# Antibody variants against a nuclear transport factor 2 family protein

The target is a nuclear transport factor 2 family protein from Mucilaginibacter: MAKDFKLPVSIDHLQKFADDTVSIDEFLSVFFGDDQNNANMRQGLASYFYDNGGSPEVREFDIVDAKFDTNDLTGSFKCIFTVYYFFTCSDIKNDKRENITWKFKIDDTNLTIAFVGEEPWVWDGD

The starting antibody Fv, numbered sequentially along each chain: VH: QVQLVQSGAEVKKPGSSVKVSCKASGGTLSGYNVHWVRQAPGQGLEWMGIIDVVNGRTYYNQRFKGRVTITADESTSTAYMELSSLRSEDTAVYYCARDDLLFLYVSVMLVWGQGTLVTVSS VL: DIVMTQTPLSLSVTPGQPASISCRSSQSLVDSNGNNKLHWYLQKPGQSPQLLIYEASNRASGVPDRFSGSGSGTDFTLKISRVEAEDVGVYYCMQALEPPLTFGQGTKLEIK

Folding the sequences together gives this model.
Amino acid sequence: MAKDFKLPVSIDHLQKFADDTVSIDEFLSVFFGDDQNNANMRQGLASYFYDNGGSPEVREFDIVDAKFDTNDLTGSFKCIFTVYYFFTCSDIKNDKRENITWKFKIDDTNLTIAFVGEEPWVWDGD
Amino acid sequence: QVQLVQSGAEVKKPGSSVKVSCKASGGTLSGYNVHWVRQAPGQGLEWMGIIDVVNGRTYYNQRFKGRVTITADESTSTAYMELSSLRSEDTAVYYCARDDLLFLYVSVMLVWGQGTLVTVSS
Amino acid sequence: DIVMTQTPLSLSVTPGQPASISCRSSQSLVDSNGNNKLHWYLQKPGQSPQLLIYEASNRASGVPDRFSGSGSGTDFTLKISRVEAEDVGVYYCMQALEPPLTFGQGTKLEIK
Repeated sequence: MAKDFKLPVSIDHLQKFADDTVSIDEFLSVFFGDDQNNANMRQGLASYFYDNGGSPEVREFDIVDAKFDTNDLTGSFKCIFTVYYFFTCSDIKNDKRENITWKFKIDDTNLTIAFVGEEPWVWDGD
Repeated sequence: QVQLVQSGAEVKKPGSSVKVSCKASGGTLSGYNVHWVRQAPGQGLEWMGIIDVVNGRTYYNQRFKGRVTITADESTSTAYMELSSLRSEDTAVYYCARDDLLFLYVSVMLVWGQGTLVTVSS
Repeated sequence: DIVMTQTPLSLSVTPGQPASISCRSSQSLVDSNGNNKLHWYLQKPGQSPQLLIYEASNRASGVPDRFSGSGSGTDFTLKISRVEAEDVGVYYCMQALEPPLTFGQGTKLEIK
């Protein structure tokens, strides 16, 4: 099922983004540079791999392909990351790079950003 | 506010293909999913497939695998569905539908096109 | 594929009276977040389908409060407390838990 979470955003950071002082790339980099925001995303990413067992963990991620629509206050980006596993029955670690597309919407009244990850389906061509 | 405007009705011969367009007006397809659903005359709704417009990934109903192709062009806010090797039983109204990120659900078909009648006859 | 079964397939209702439509799925529609991935659509004569209820019980924007949805897991119900002439059409449930997304057969509601 799609993964989702909502995080607060500072009015100062939103203003800099709204007046084009920072780009969408800079905005997301600063936003996820916050330790708690980073931890929430890492947990959301790891949750896609829970059914594989082995206590999956994401330690870091890169953001690429960021886009933003000023009319809807919506955007998207892709996280690229590695999943680490530890199995009781076998010591299997995955060092393959994974990617998950995220969509988001800024609520500039309540000062929050809602994030929704892609459907965890096995898409055609996967 | 957003409307999905589909291409006009088509009459096709068996064995040919059809490509139906679906253009967002007063809004965008960027950042959304687009579904295709068909309805044969007097019949119920049948889900054909989906495209995630952000990453271009598709999922097709197995009943149409090999015959259906769904694409999107973000620059024109237009999605397309192409159905090949047409048969008389493919006569139906074809709908596109977009989800709505306001609900944070990519599977809720909120905005529907007006439908495109495709008639397959010899 | 998840099979969706609607009952009845047809209803004829006197205006002002209640109506109830049942939808049953071949497996639970509860996702990992605890949400029921079951939606209700209405297709009025000559129109495209429109969303009525999402996630079993939530009314879409602009839908009158005489429409209500209930149920969980495999058994779901759409109720109309007082049927009006504008409610005529075909009602579909749809599961959105996993692809292919599947609809019920539809329930045609008519006015007596």

All structures and outcomes here come from computed predictions of the interface, not from measurements.

1. What happens with heavy-chain Y59E and L102V, when the tyrosine lies against target W121, V122 and W123 and the leucine against target K105? Predicted affinity falls sharply, and the starting design remains the parent sequence. The variant cannot be placed reliably, so its contacts are unknown. Glutamate may be a poor partner for the tryptophans, but this round cannot separate the two mutations.

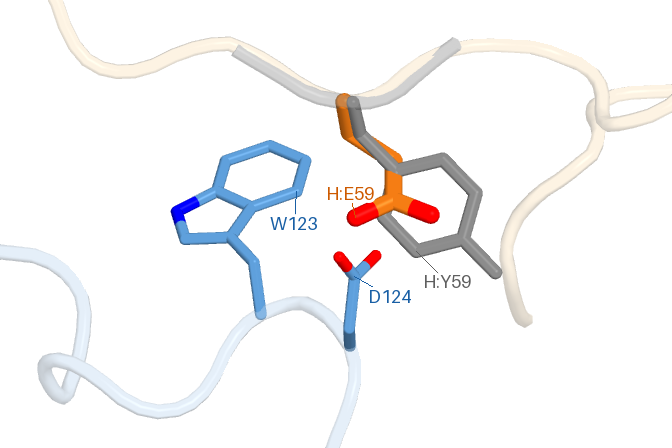
Heavy-chain Y59E near target W123 and D124, with the old binder laid onto the new pose, the old side chain gray, the new one orange and target residues blue. Here and below, any dashes link polar atoms that lie close in one sampled model; a bond that most other predictions lack is treated as absent in the text.

2. Heavy-chain N55 hydrogen-bonds to target T101, while heavy-chain R57 has a hydrogen bond to target N99, a salt bridge to E118 and contact with W123. How do N55K and R57I fare together? The pair ranks far worse and is dropped. No dependable structure emerges, though losing these polar CDR-H2 contacts is a plausible cause.

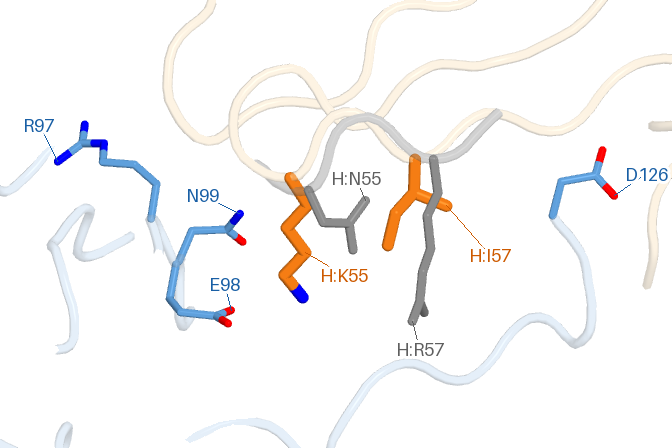
Heavy-chain N55K and R57I near target R97, E98, N99 and D126, with the old binder superimposed on the new pose.

3. What does heavy-chain V54D do, replacing a valine that rests on target S76, T101 and K103? It is predicted to diminish binding, and valine stays. The new pose is uncertain. Despite the nearby lysine, partly burying a carboxylate may cost more in lost hydration than it returns in attraction.

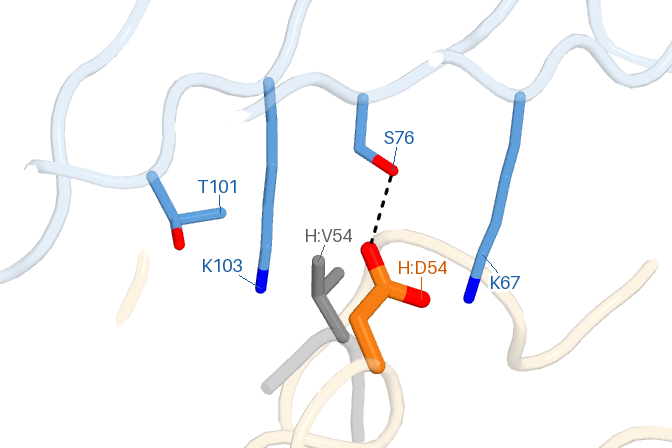
Heavy-chain V54D with target K67, S76, T101 and K103.

4. How does heavy-chain N33S compare, given that the asparagine hydrogen-bonds to target K103? It ranks worse than the parent sequence and is set aside. There is no trustworthy model of its contacts, but serine is shorter and may not reach the lysine.

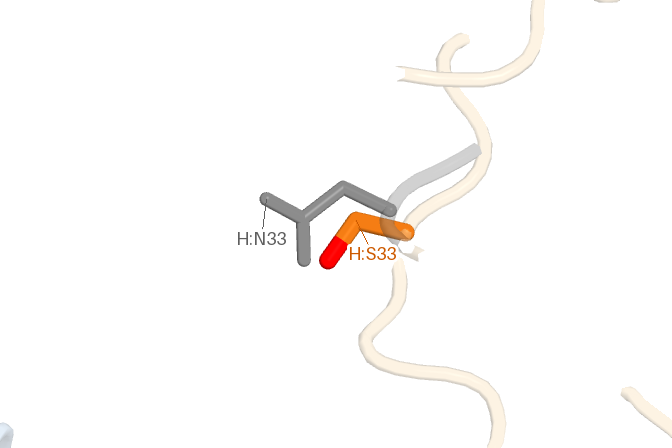
Heavy-chain N33S, with the old binder laid onto the new pose and no target residue close enough to draw.

5. Heavy-chain R57 meets target N99, E118 and W123, and light-chain P99 sits against target W121. What follows from heavy-chain R57D with light-chain P99K? Predicted affinity falls steeply, so neither is kept. The binding geometry is unresolved. Aspartate could repel target E118, and lysine could disturb the tryptophan contact, but their shares are unknown.

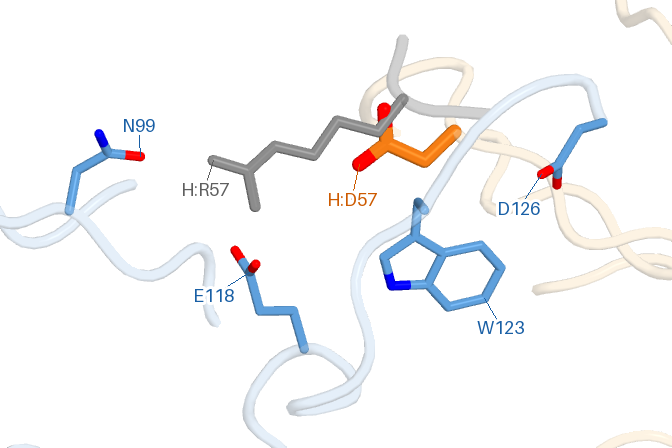
Heavy-chain R57D with target N99, E118, W123 and D126.

6. What if heavy-chain R57D is paired instead with light-chain N33D, at a residue that only grazes target A2 and D4? This variant also ranks far worse and is discarded, again without a reliable pose. The charge reversal opposite target E118 is common to both rounds and is the likelier cause, although neither round tests it alone.

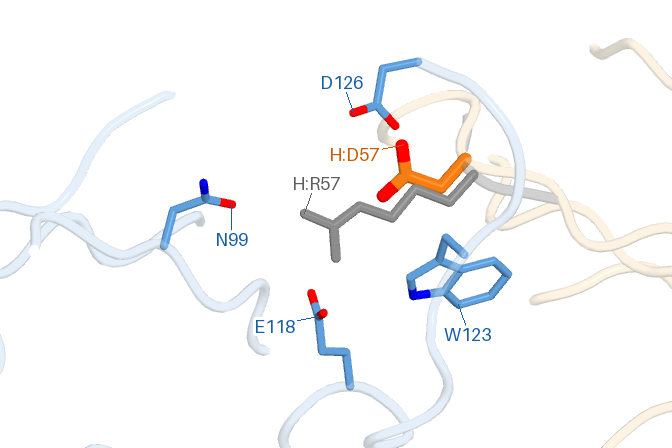
Heavy-chain R57D beside target N99, E118, W123 and D126.

7. Heavy-chain G31, in CDR-H1, makes only faint contact with target K103. What is the effect of G31I? It is predicted to boost binding and enters the parent sequence. Isoleucine settles against target T74 and G75, and its backbone hydrogen-bonds to K103. The added packing appears to outweigh the loss of the bond from heavy-chain Y32 to target D72 and of some contact made by heavy-chain V54.

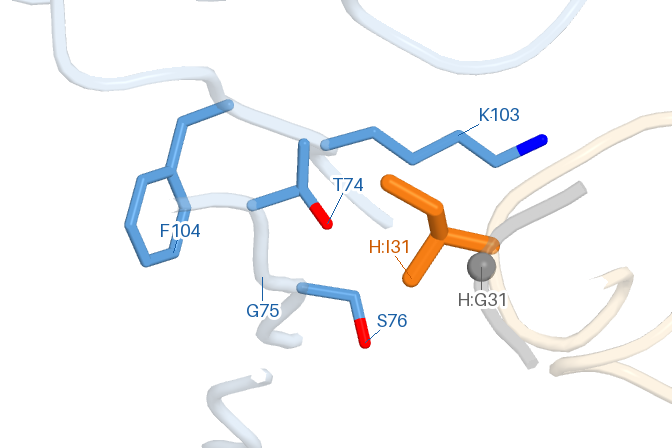
Heavy-chain G31I with target T74, G75, S76, K103 and F104.

8. What comes of heavy-chain I50M and S107M, where the isoleucine touches target W121 and W123 and the serine hydrogen-bonds to target E119? Predicted affinity is about unchanged, and the parent sequence stands. Heavy-chain M50 only brushes target W121, while heavy-chain M107 lies against both E119 and W121. Packing gained at one position may offset contacts lost elsewhere.

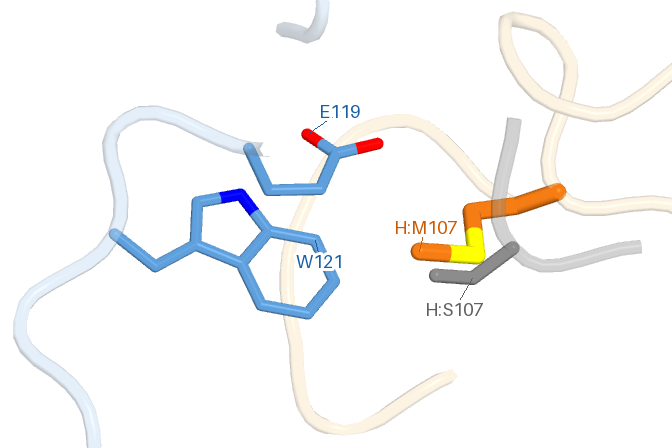
Heavy-chain S107M with target E119 and W121.

9. In the current parent sequence, heavy-chain R57 forms a salt bridge with target E118 and leans on W123. How does R57I do alone? It ranks worse, so arginine stays. Isoleucine preserves the tryptophan contact but cannot pair with the glutamate, which suggests that the positive charge matters here beyond packing.

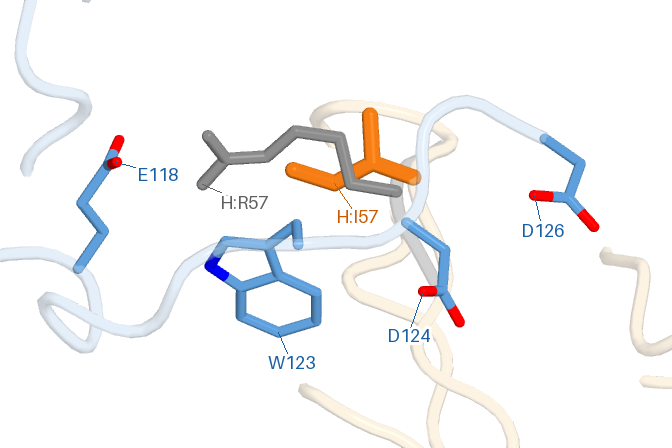
Heavy-chain R57I with target E118, W123, D124 and D126.

10. Heavy-chain V106 now scarcely reaches target E119. Where does V106N rank? It comes out roughly level with the parent sequence and is not adopted. Asparagine hydrogen-bonds to the backbone of target G117 and contacts E119, while heavy-chain L104 loses touch with target V116. The new bond may merely repay that loss and the cost of taking an amide out of water.

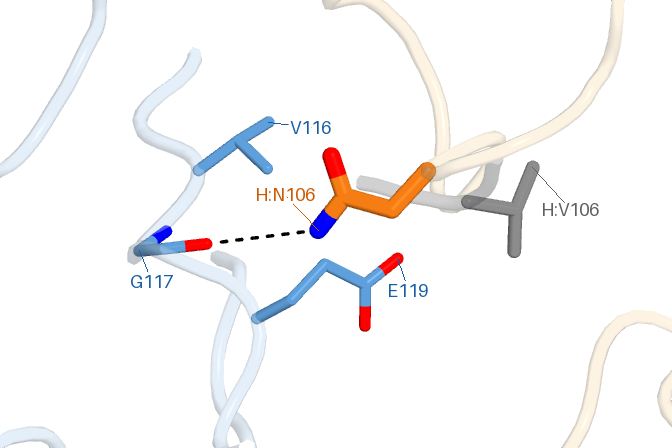
Heavy-chain V106N with target V116, G117 and E119.

11. In CDR-H3, heavy-chain L104 covers target A114 and V116, and heavy-chain Y105 rests on target A2 and D4. What do L104D and Y105G do together? Predicted affinity rises, and both are carried forward. Local contacts do not explain this: the aspartate only skims target K6, and the glycine is marginally in touch with target A114 and V116. Elsewhere, heavy-chain I31 gains contact with target K67 and S76 and heavy-chain Y32 bonds to target D69, although hydrogen bonds to target K103 and E119 are lost. A less bulky, more flexible loop may let the antibody seat differently, but neither mutation can be credited alone.

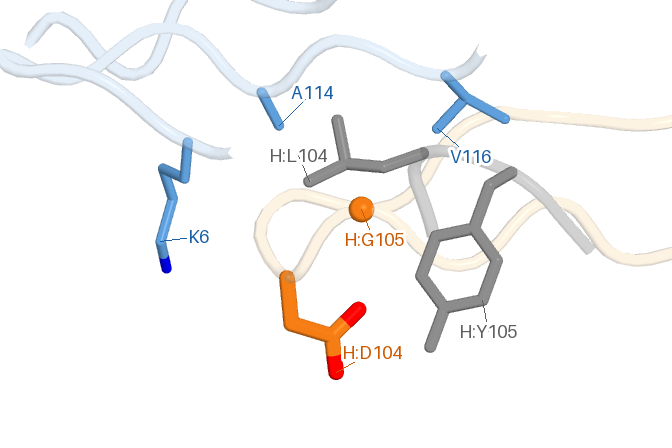
Heavy-chain L104D and Y105G near target K6, A114 and V116, with the old binder overlaid on the new pose.

12. How does heavy-chain N55H fare at the asparagine that hydrogen-bonds to target T101? Predicted affinity holds about steady, and asparagine is retained. Histidine keeps the hydrogen bond and also presses against the threonine, so it seems able to fill the same role.

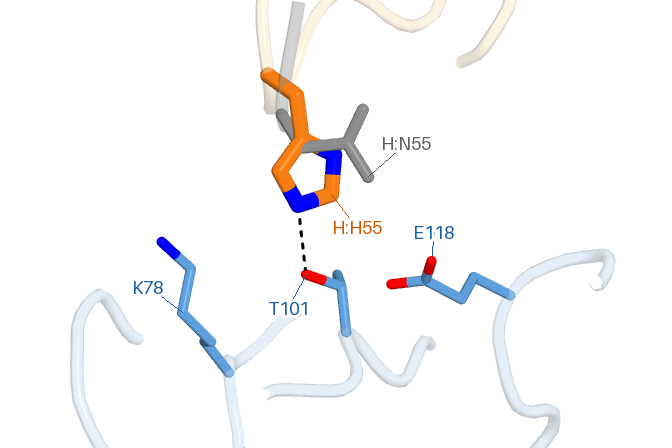
Heavy-chain N55H with target K78, T101 and E118.

13. Heavy-chain Y32 hydrogen-bonds to target D69, D72 and T74, and heavy-chain Y59 lies along target W121, V122 and W123. What happens with Y32R and Y59R? The ranking hardly moves, leaving the parent sequence in place. Heavy-chain R32 forms salt bridges with both target aspartates and keeps the T74 bond, while heavy-chain R59 bonds to the backbone of target V122 and contacts W123. Heavy-chain R98 loses its own salt bridge to target D72, so the new pairings may largely replace existing ones.

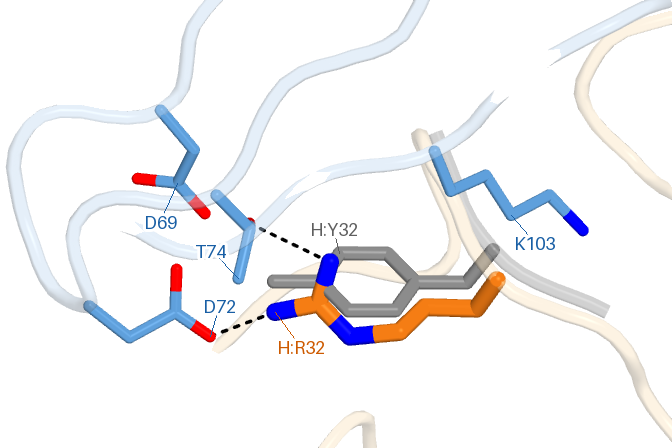
Heavy-chain Y32R with target D69, D72, T74 and K103.

14. What about heavy-chain R57I with L101T, changing the arginine at target E118 and W123 and a leucine nestled among target K103, F104, K105 and V116? The combination is predicted to diminish binding greatly and is rejected. Isoleucine again keeps only the tryptophan contact, and threonine makes just glancing contact with target K103 and V116. R57I alone costs less in round 9, so lost packing at heavy-chain position 101 probably adds to the damage, though the parent sequences differ.

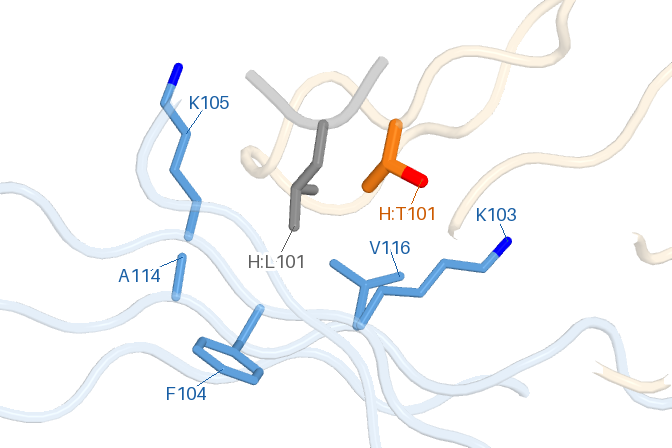
Heavy-chain L101T with target K103, F104, K105, A114 and V116.

15. What results from heavy-chain L101I, at that same leucine, together with light-chain A96R, at an alanine with no consistent target contact? The variant ranks better and becomes the parent sequence. Isoleucine keeps the contacts with target K103, F104, K105 and V116, and arginine forms a salt bridge with target E119. Adding a charge pair while preserving the packing is a likely explanation, although neither mutation is tested separately.

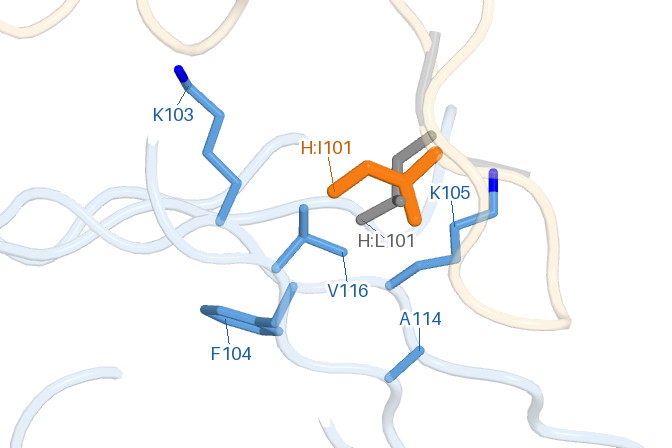
Heavy-chain L101I with target K103, F104, K105, A114 and V116.

16. Heavy-chain N33 hydrogen-bonds to target K103, and heavy-chain G105 sits at the edge of target A114 and V116. How do N33Q and G105A compare? Predicted affinity falls, and neither is kept. Glutamine loses the hydrogen bond and only brushes target K103, E119 and W123. Alanine contacts target A114, but heavy-chain F103 parts from target I106. Together with round 4, this hints that asparagine's length suits heavy-chain position 33, though the alanine may also contribute.

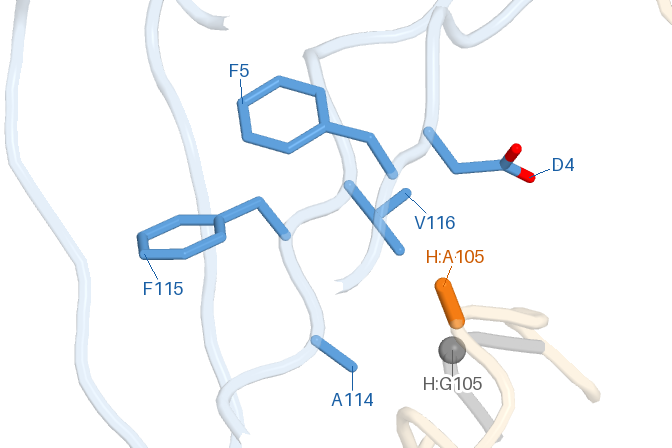
Heavy-chain G105A with target D4, F5, A114, F115 and V116.

17. What do heavy-chain N55Y and L102E bring, when the asparagine now bonds to target T101 and E118 and the leucine lightly touches target K105? They rank far worse and are left out. Tyrosine lies against target K78 and T101 without those hydrogen bonds, glutamate just reaches target A114, and heavy-chain F103 again loses target I106. The missing bonds, the new charge in a hydrophobic stretch of CDR-H3, or both may be responsible.

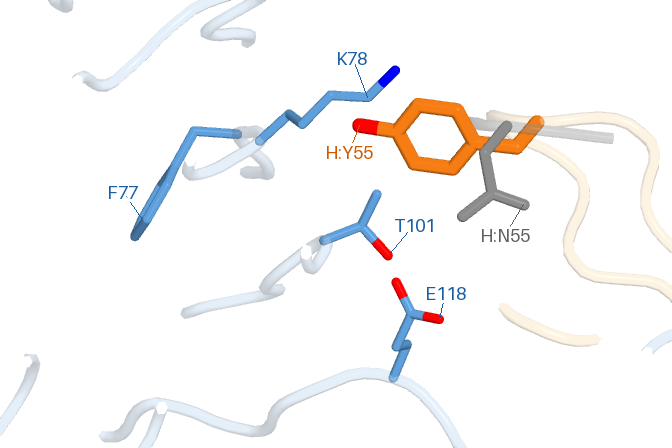
Heavy-chain N55Y with target F77, K78, T101 and E118.

The best design overall comes from round 15 and carries heavy-chain G31I, L101I, L104D and Y105G with light-chain A96R. It ranks far better than the start, and its interface is predicted with confidence.

Its sequence is: VH: QVQLVQSGAEVKKPGSSVKVSCKASGGTLSIYNVHWVRQAPGQGLEWMGIIDVVNGRTYYNQRFKGRVTITADESTSTAYMELSSLRSEDTAVYYCARDDILFDGVSVMLVWGQGTLVTVSS VL: DIVMTQTPLSLSVTPGQPASISCRSSQSLVDSNGNNKLHWYLQKPGQSPQLLIYEASNRASGVPDRFSGSGSGTDFTLKISRVEAEDVGVYYCMQRLEPPLTFGQGTKLEIK

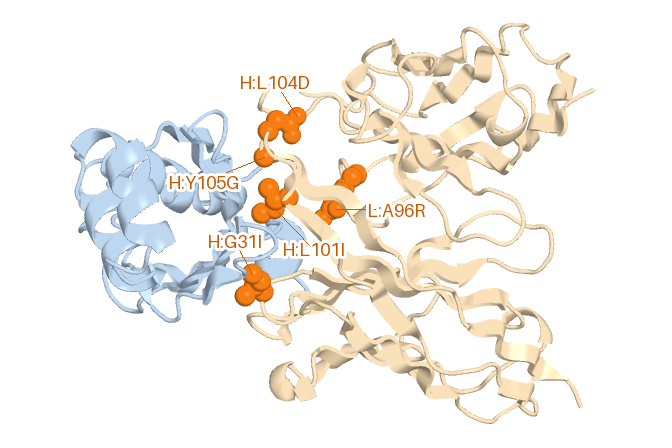
The whole final complex, with the target pale blue, the binder pale orange and side chains that differ from the start as orange spheres.

What, then, does this target want from a binder? Along its strands, the predictions favor sizeable hydrophobic side chains: heavy-chain I31 over target T74 to S76, leucine or isoleucine at heavy-chain 101 against target K103 to K105 and V116, and heavy-chain F103 along target K105 to D107. Target W121 is covered by heavy-chain W47, I50 and Y59 and light-chain P99. Bulk is not favored everywhere, since aspartate and glycine together outrank leucine and tyrosine at heavy-chain 104 and 105.

Around this packing, the predictions favor matched polar partners. The clearest cases are heavy-chain R57 opposite target E118 and heavy-chain N33 at target K103, a lysine that also pairs with heavy-chain D52. Light-chain R96 opposite target E119 is favored in combination with heavy-chain I101, and either asparagine or histidine at heavy-chain 55 supplies a hydrogen bond to target T101.

The predictions argue against removing the positive charge at heavy-chain 57, shortening heavy-chain N33 or putting aspartate at heavy-chain 54. With less certainty, because the mutations come in pairs, they also disfavor glutamine at heavy-chain 33, lysine or tyrosine at 55, glutamate at 59 or 102, threonine at 101, and lysine at light-chain 99.